The target is a DNA-binding protein from Archaea. Its site is a mostly helical surface with neighboring loops, where hydrophobic side chains lie among charged and polar ones.

Target sequence: MREIVQEWVDKGNSDFIAAKTLASKEGLENQTGFHCQQAIEKWLKAYLIKQGEEIRKIHDLTALVIDCEKYDSAFQELEPLVEGITDFAVEFRYPGGNATPEEVQDALNKTNKVRDFLIPKIE

The binder is a 63-residue minibinder that starts as: SEEEFEAIKEYTREYVKKYGIFAAADDMLEVVSYYQDEDDYETFELAKNAYDEVLIETIAEEQ

The predicted pose of the binder on its target:
């Protein structure tokens, strides 16, 4: 694995560990969801860099998944998993929008499924 | 830099003491979003990781 690809994988893994730790405290749902979005974004970018693409300055997970589909159509399975998680990077970065505990637990579950699908394709 | 990282952690610890963990966590999202919007990826990651360490330490101390 190229060093830069591993670096992005490691950053995504750190974000997911942080998400799970923050989830242990009630009231940090927005921050938990933000870290879920960050983990998936970094894992998707790691895959695209492995394919030879340049790093893009986008945070829309659906757009990143569609980019991955150009190389492997199986990525279509991720579209329903990442739908709505992008909102944590945009809508819930500010105190006015609050994720519910149910929304954040759903995000954690989906992030875990994305990891299980995606990491083997990078390694 | 390590100096910047420790400075952000100290700032965050003082913020938690003054305003509490929930206010500090919200401040984190605002501050890192600023660097993300500026395309300053290195500062974004540095600040985010510094905030994360302090928030996680604070949670562990409450346990």
């Amino acid at each position: 694995m190229r060093e830069i690809v591993q670096e992005w994988v490691d950053k995504g893994n750190s974000d997911f560990i942080a998400a799970k730790t923050l989830a242990s405290k009630e009231g940090l749902e927005n921050q938990t969801g933000f870290h879920c979005q960050q983990a998936i974004e970094k894992w998707l970018k790691a895959y695209l860099i492995k394919q030879g693409e340049e790093i893009r300055k986008i945070h829309d997970l659906t757009a990143l998944v569609i980019d991955c589909e150009k190389y492997d159509s199986a990525f279509q399975e991720l579209e329903p998993l990442v739908e709505g998680i992008t909102d944590f990077a945009v809508e819930f970065r500010y105190p006015g929008g609050n994720a519910t505990p149910e929304e954040v637990q759903d995000a954690l579950n989906k992030t875990n499924k994305v990891r299980d699908f995606l990491i083997p394709k990078i390694e | 830099s390590e100096e910047e990282f420790e400075a952000i952690k100290e700032y965050t610890r003082e913020y938690v003491k003054k305003y509490g963990i929930f206010a500090a966590a919200d401040d984190m999202l605002e501050v890192v979003s600023y660097y993300q919007d500026e395309d300053d990826y290195e500062t974004f990651e540095l600040a985010k990781n510094a905030y994360d360490e302090v928030l996680i330490e604070t949670i562990a101390e409450e346990q």

Its second and third helices face the site. All structures and binding outcomes here are computed by a model, not measured. Each mutant is compared with the baseline, the best design so far. Changes are always in the binder, and the partners they touch belong to the target.

If you tried D37T+K48N, what would you anticipate for binding? D37, in helix 2, forms a salt bridge with target R93. K48, in helix 3, forms one with D15 and rests on F34. The prediction is a large decline, with no reliable placement of the binder. Removing two charge pairs at once may be the cause.

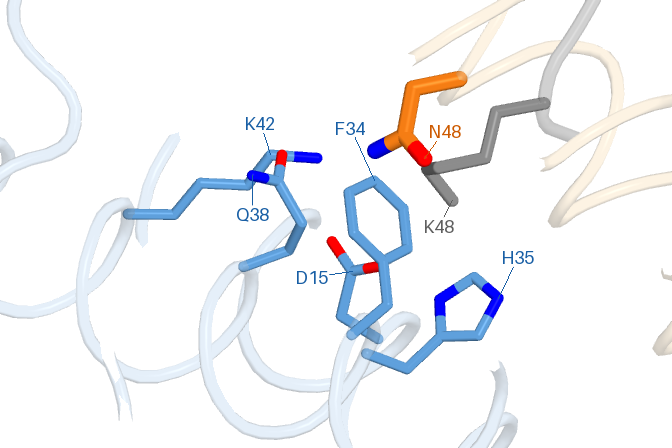
K48N near target D15, F34 and K42, with the old side chain gray, the new one orange and target residues blue. Each close-up shows one of several predicted models, with close polar atoms joined by dashes; the text goes by what most predictions agree on, which may be fewer bonds.

Is L29I+E30M likely to make the binder stickier? In helix 2, L29 lies against target N30, Q31 and F34, while E30 has no lasting partner. No, likely less sticky. I29 trades N30 for R93, and M30 finds nothing. Isoleucine branches near the backbone and may suit this helix less well.

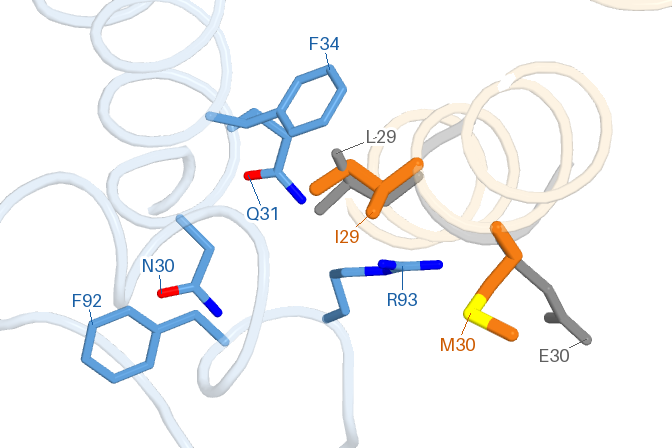
L29I+E30M beside target N30, Q31, F34 and R93.

D52T+I59L: keep or toss? In helix 3, D52 hydrogen-bonds to target H35 near the like-charged D15, and I59 touches L22 and K25. Toss; predicted binding worsens. T52 keeps the hydrogen bond and L59 adds L28, but binder I21, M28 and L55 each lose a contact. The helices may sit less snugly.

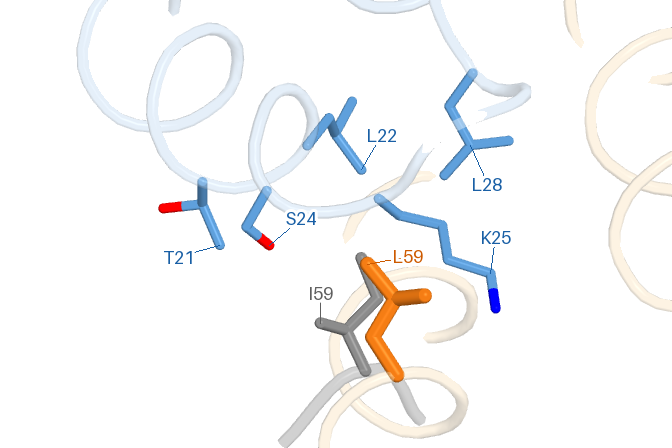
I59L among target L22, K25 and L28.

Can you tell whether L29F+Q36K improves or worsens binding? L29 sits on target N30, Q31 and F34, and Q36, farther along helix 2, touches H59 and hydrogen-bonds to R93. It is predicted to worsen it. K36 gains a salt bridge with E41, while F29 leaves N30 and Q31 for F92 and R93. The ring may fit less well than leucine.

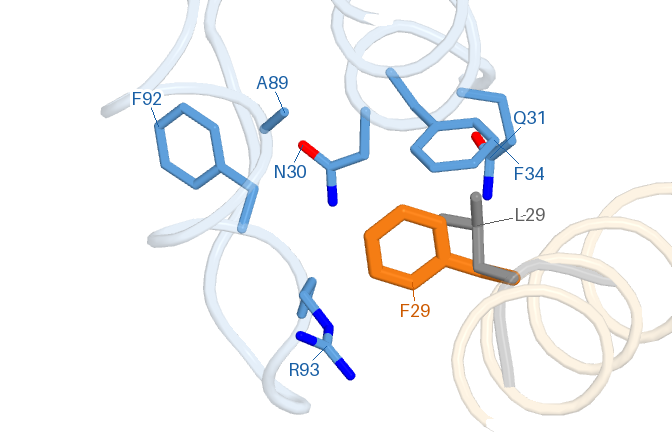
L29F with target N30, Q31, F34, F92 and R93.

Does A25P+Q36F give better affinity than the baseline? A25, in helix 2, nestles against target Q31 with a backbone hydrogen bond, and Q36 meets H59 and R93. No, far poorer predicted affinity, and the model cannot settle on a complex. Proline may distort the helix, and phenylalanine cannot replace glutamine's hydrogen bond.

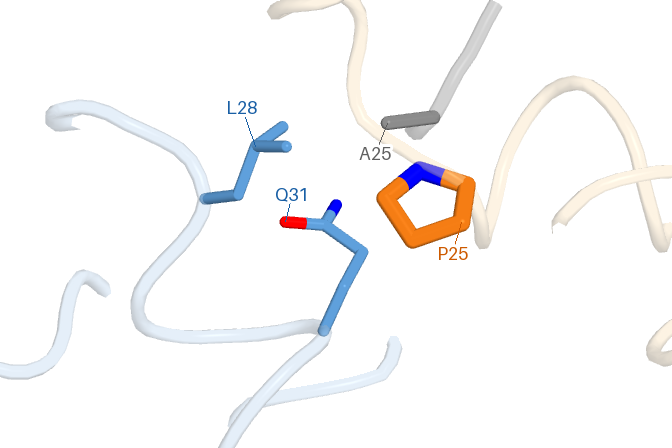
A25P overlaid on the baseline pose, near target L28 and Q31.

What would you anticipate from I21L+Q36R? I21, in helix 2, leans on target K25, and Q36 contacts H59 and R93. A predicted improvement, making this the new baseline. L21 keeps K25. R36 stays on H59 and reaches A89, hydrogen-bonding to its backbone. That reach may outweigh the like charge of R93, though neither change is tested alone.

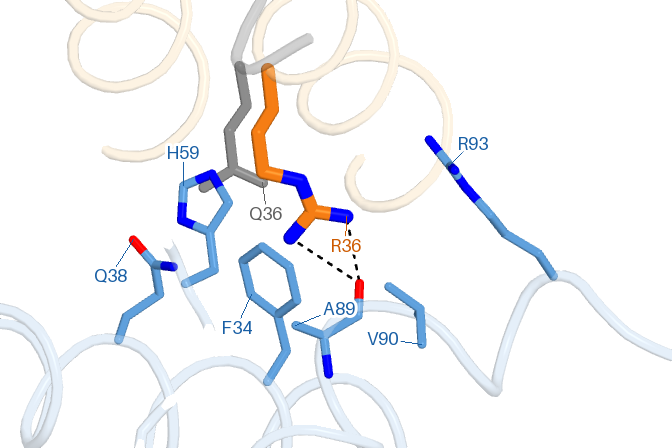
Q36R near target H59, A89 and R93.

Is F22A+D39T likely to make the binder stickier? F22, in helix 2, covers target K25, G27 and L28, and the loop residue D39 touches K57. No, likely less sticky. T39 makes a backbone hydrogen bond with K57, but A22 only grazes L28. Uncovering that target loop is a plausible cost.

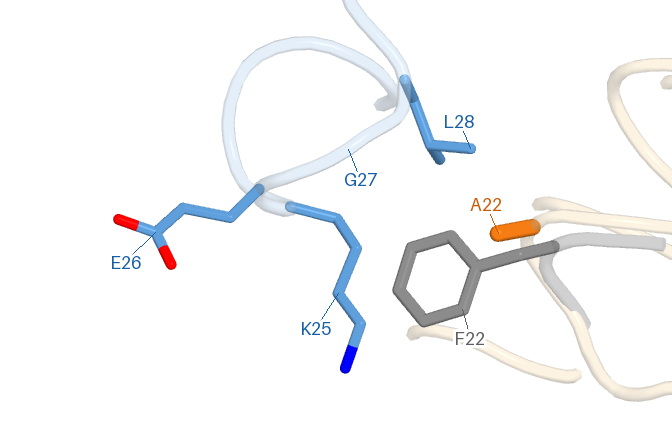
F22A facing target K25, G27 and L28.

D26E+L29K: keep or toss? D26, in helix 2, hydrogen-bonds to target Q31, and L29 now touches N30, Q31, F34 and F92. Toss; predicted binding worsens sharply, leaving no trustworthy arrangement. Lysine would bring a charge against aromatic rings, and glutamate may be too long for Q31.

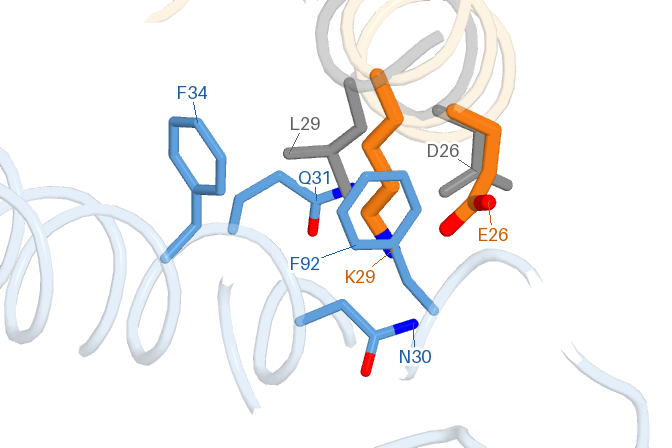
D26E+L29K overlaid on the baseline pose, near target N30, Q31, F34 and F92.

Does A25L+E62R improve or worsen binding? A25 sits tight against target Q31, and E62, at the end of helix 3, forms a salt bridge with K25. It worsens it greatly in the model, which cannot place the binder with confidence. Leucine may crowd Q31, while arginine would repel K25.

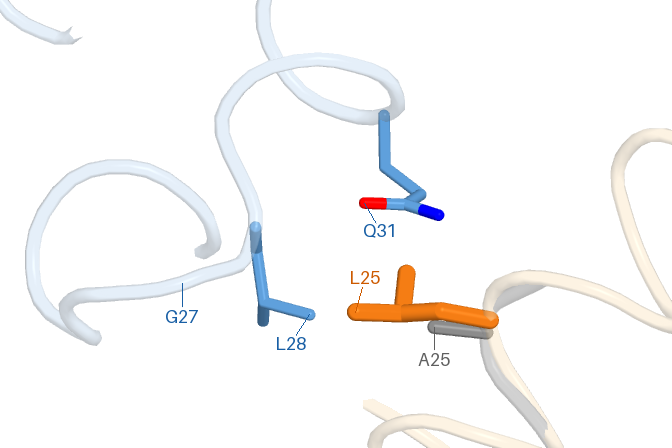
A25L overlaid on the baseline pose, near target G27, L28 and Q31.

Does D37W+D52Q give better affinity? D37 pairs with target R93, and D52 hydrogen-bonds to H35. No, far poorer predicted affinity. W37 has no stable partner. Q52 touches A18 and H35 but moves its hydrogen bond to S14. The new contacts apparently fail to repay the lost salt bridge and H35 bond.

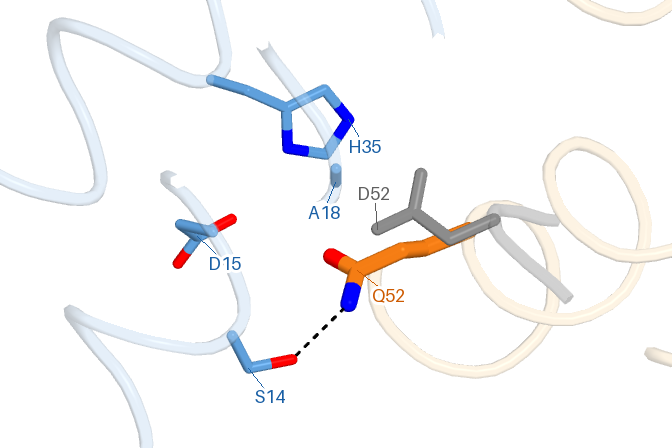
D52Q among target S14, D15, A18 and H35.

If you tried D26N+I59L, what would you expect? D26 bonds to target Q31, and I59 rests on L22 and K25. A predicted decline. N26 keeps the hydrogen bond and L59 again adds L28, so the contacts offer no clear explanation.

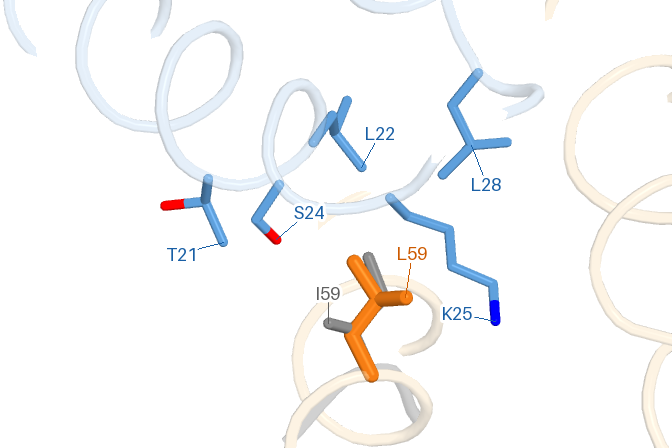
I59L beside target L22, K25 and L28.

Is A25G+K48M likely to make the binder stickier? A25 touches target Q31, and K48 pairs with D15 near the positive K42. No, likely less sticky. G25 keeps only the backbone bond, and M48 swaps the salt bridge for contact with F34 and H35. Glycine's flexibility and the missing charge could both matter.

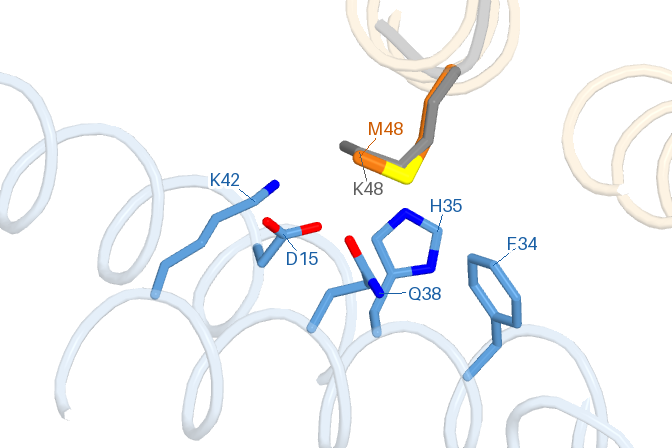
K48M near target D15, F34, H35 and K42.

S33L+R36Y: keep or toss? S33, in helix 2, has a backbone hydrogen bond with target R93, and R36 spans H59 and A89. Toss; predicted binding worsens. L33 lies on F34 and R93, and Y36 bonds to H59 but loses A89. Binder L29 also slips off N30, Q31 and F92, suggesting that the added bulk displaces it.

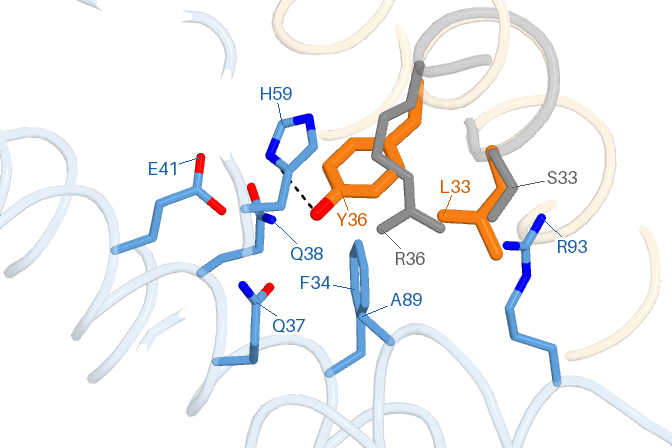
S33L+R36Y with target F34, H59, A89 and R93.

Can you tell whether V32A+L55Y improves or worsens binding? V32, in helix 2, presses on target F34, and L55, in helix 3, just brushes L22. It is predicted to worsen it greatly, with no dependable bound structure. Alanine may leave a gap over F34, and tyrosine may be too large.

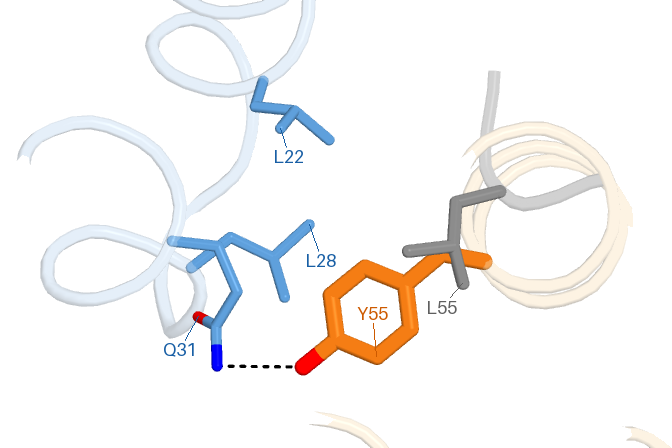
L55Y near target L22, L28 and Q31.

Does L21F+E45M give better affinity? L21 touches target K25, and E45, in helix 3, forms a salt bridge with K42. No, far poorer predicted affinity. F21 adds L28 and M45 moves to K11, while binder L29 loses F92. Giving up the K42 pairing is a likely contributor.

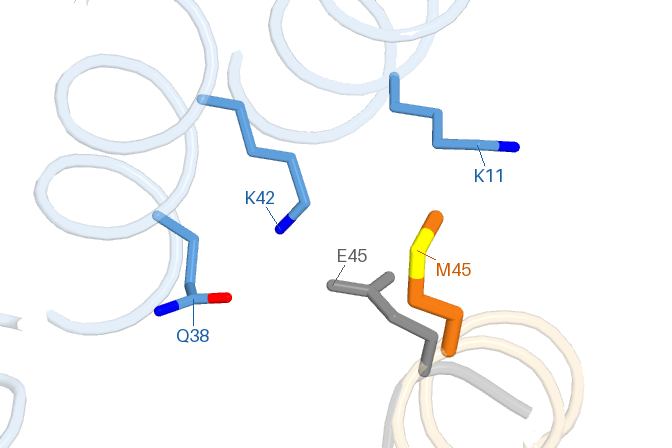
E45M near target K11, Q38 and K42.

What would you anticipate from L29F+L55V? L29 meets target N30, Q31, F34 and F92, and L55 skims L22. A large predicted decline. F29 loses F92, V55 only grazes L22 and L28, and binder Y41 leaves W8. These modest shifts do not fully explain the drop.

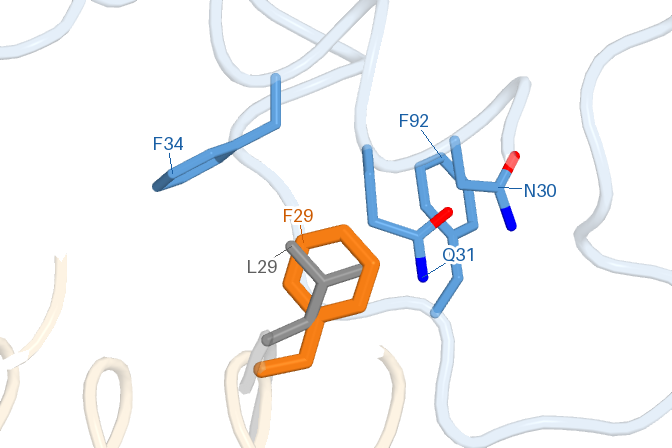
L29F among target N30, Q31, F34 and F92.

Is T12A+Y41D likely to make the binder stickier? T12, in helix 1, has no regular target contact, and Y41, in helix 3, lies against W8. Yes, likely stickier, so both changes are kept. A12 stays out of contact, and D41 lightly touches K57. Binder M28 gains F34, S33 gains V90, and R36 gives up A89 while hydrogen-bonding to H59. Aspartate may suit the positive K57, or the binder may simply seat better.

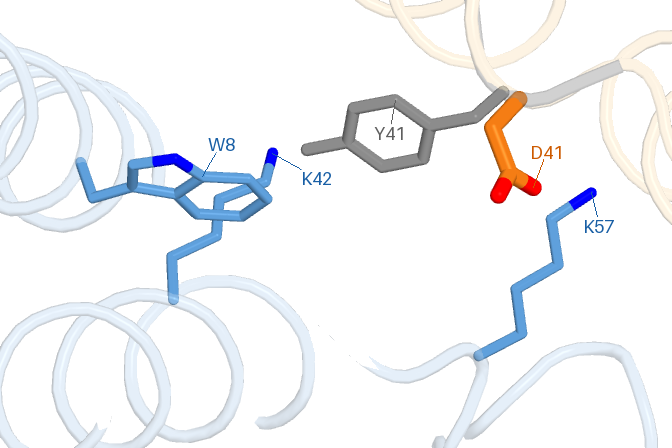
Y41D near target W8, K42 and K57.

That mutant is the best overall. It carries T12A+I21L+Q36R+Y41D, has a confidently modelled interface, and is predicted to bind far better than the start.

Final sequence: SEEEFEAIKEYAREYVKKYGLFAAADDMLEVVSYYRDEDDDETFELAKNAYDEVLIETIAEEQ

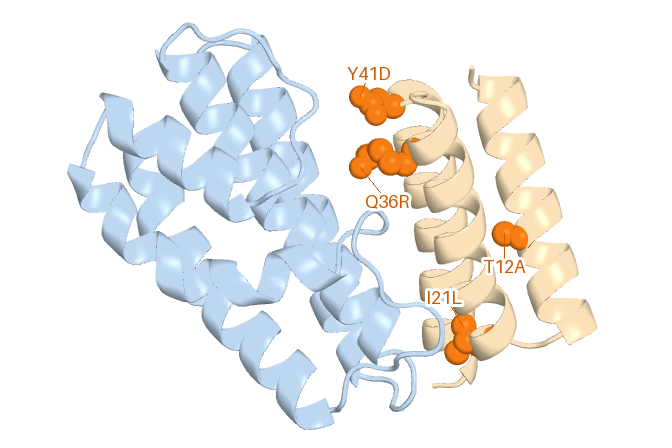
The final complex, with the target pale blue, the binder pale orange and the changed side chains as orange spheres.

So what does this target want? Every mutant pairs two changes, so preferences at single positions are inferences. The predictions favor a hydrophobic center, with binder M28, L29, V32 and F44 over target F34. Leucine at 29 fares better than the mutants carrying isoleucine, phenylalanine or lysine. Beside it, alanine at 25 and aspartate at 26 suit target Q31. Binder F22 covers the loop from K25 to L28, while L55, I56 and I59 line the helix bearing A18, T21 and L22.

Around that center, the predictions favor matched polar partners: binder E45 with target K42, K48 with D15, D52 with H35, E62 with K25 and D39 with K57. They also favor arginine at 36, which in the final model bonds to H59 and forms a salt bridge with E91, and aspartate at 41 near K57.

They disfavor proline, glycine or bulk at 25, a charge at 29, shrinking F22 or V32, and trading salt bridges for greasy side chains. Extra contacts alone are a poor guide, since several mutants gain partners and still lose predicted affinity.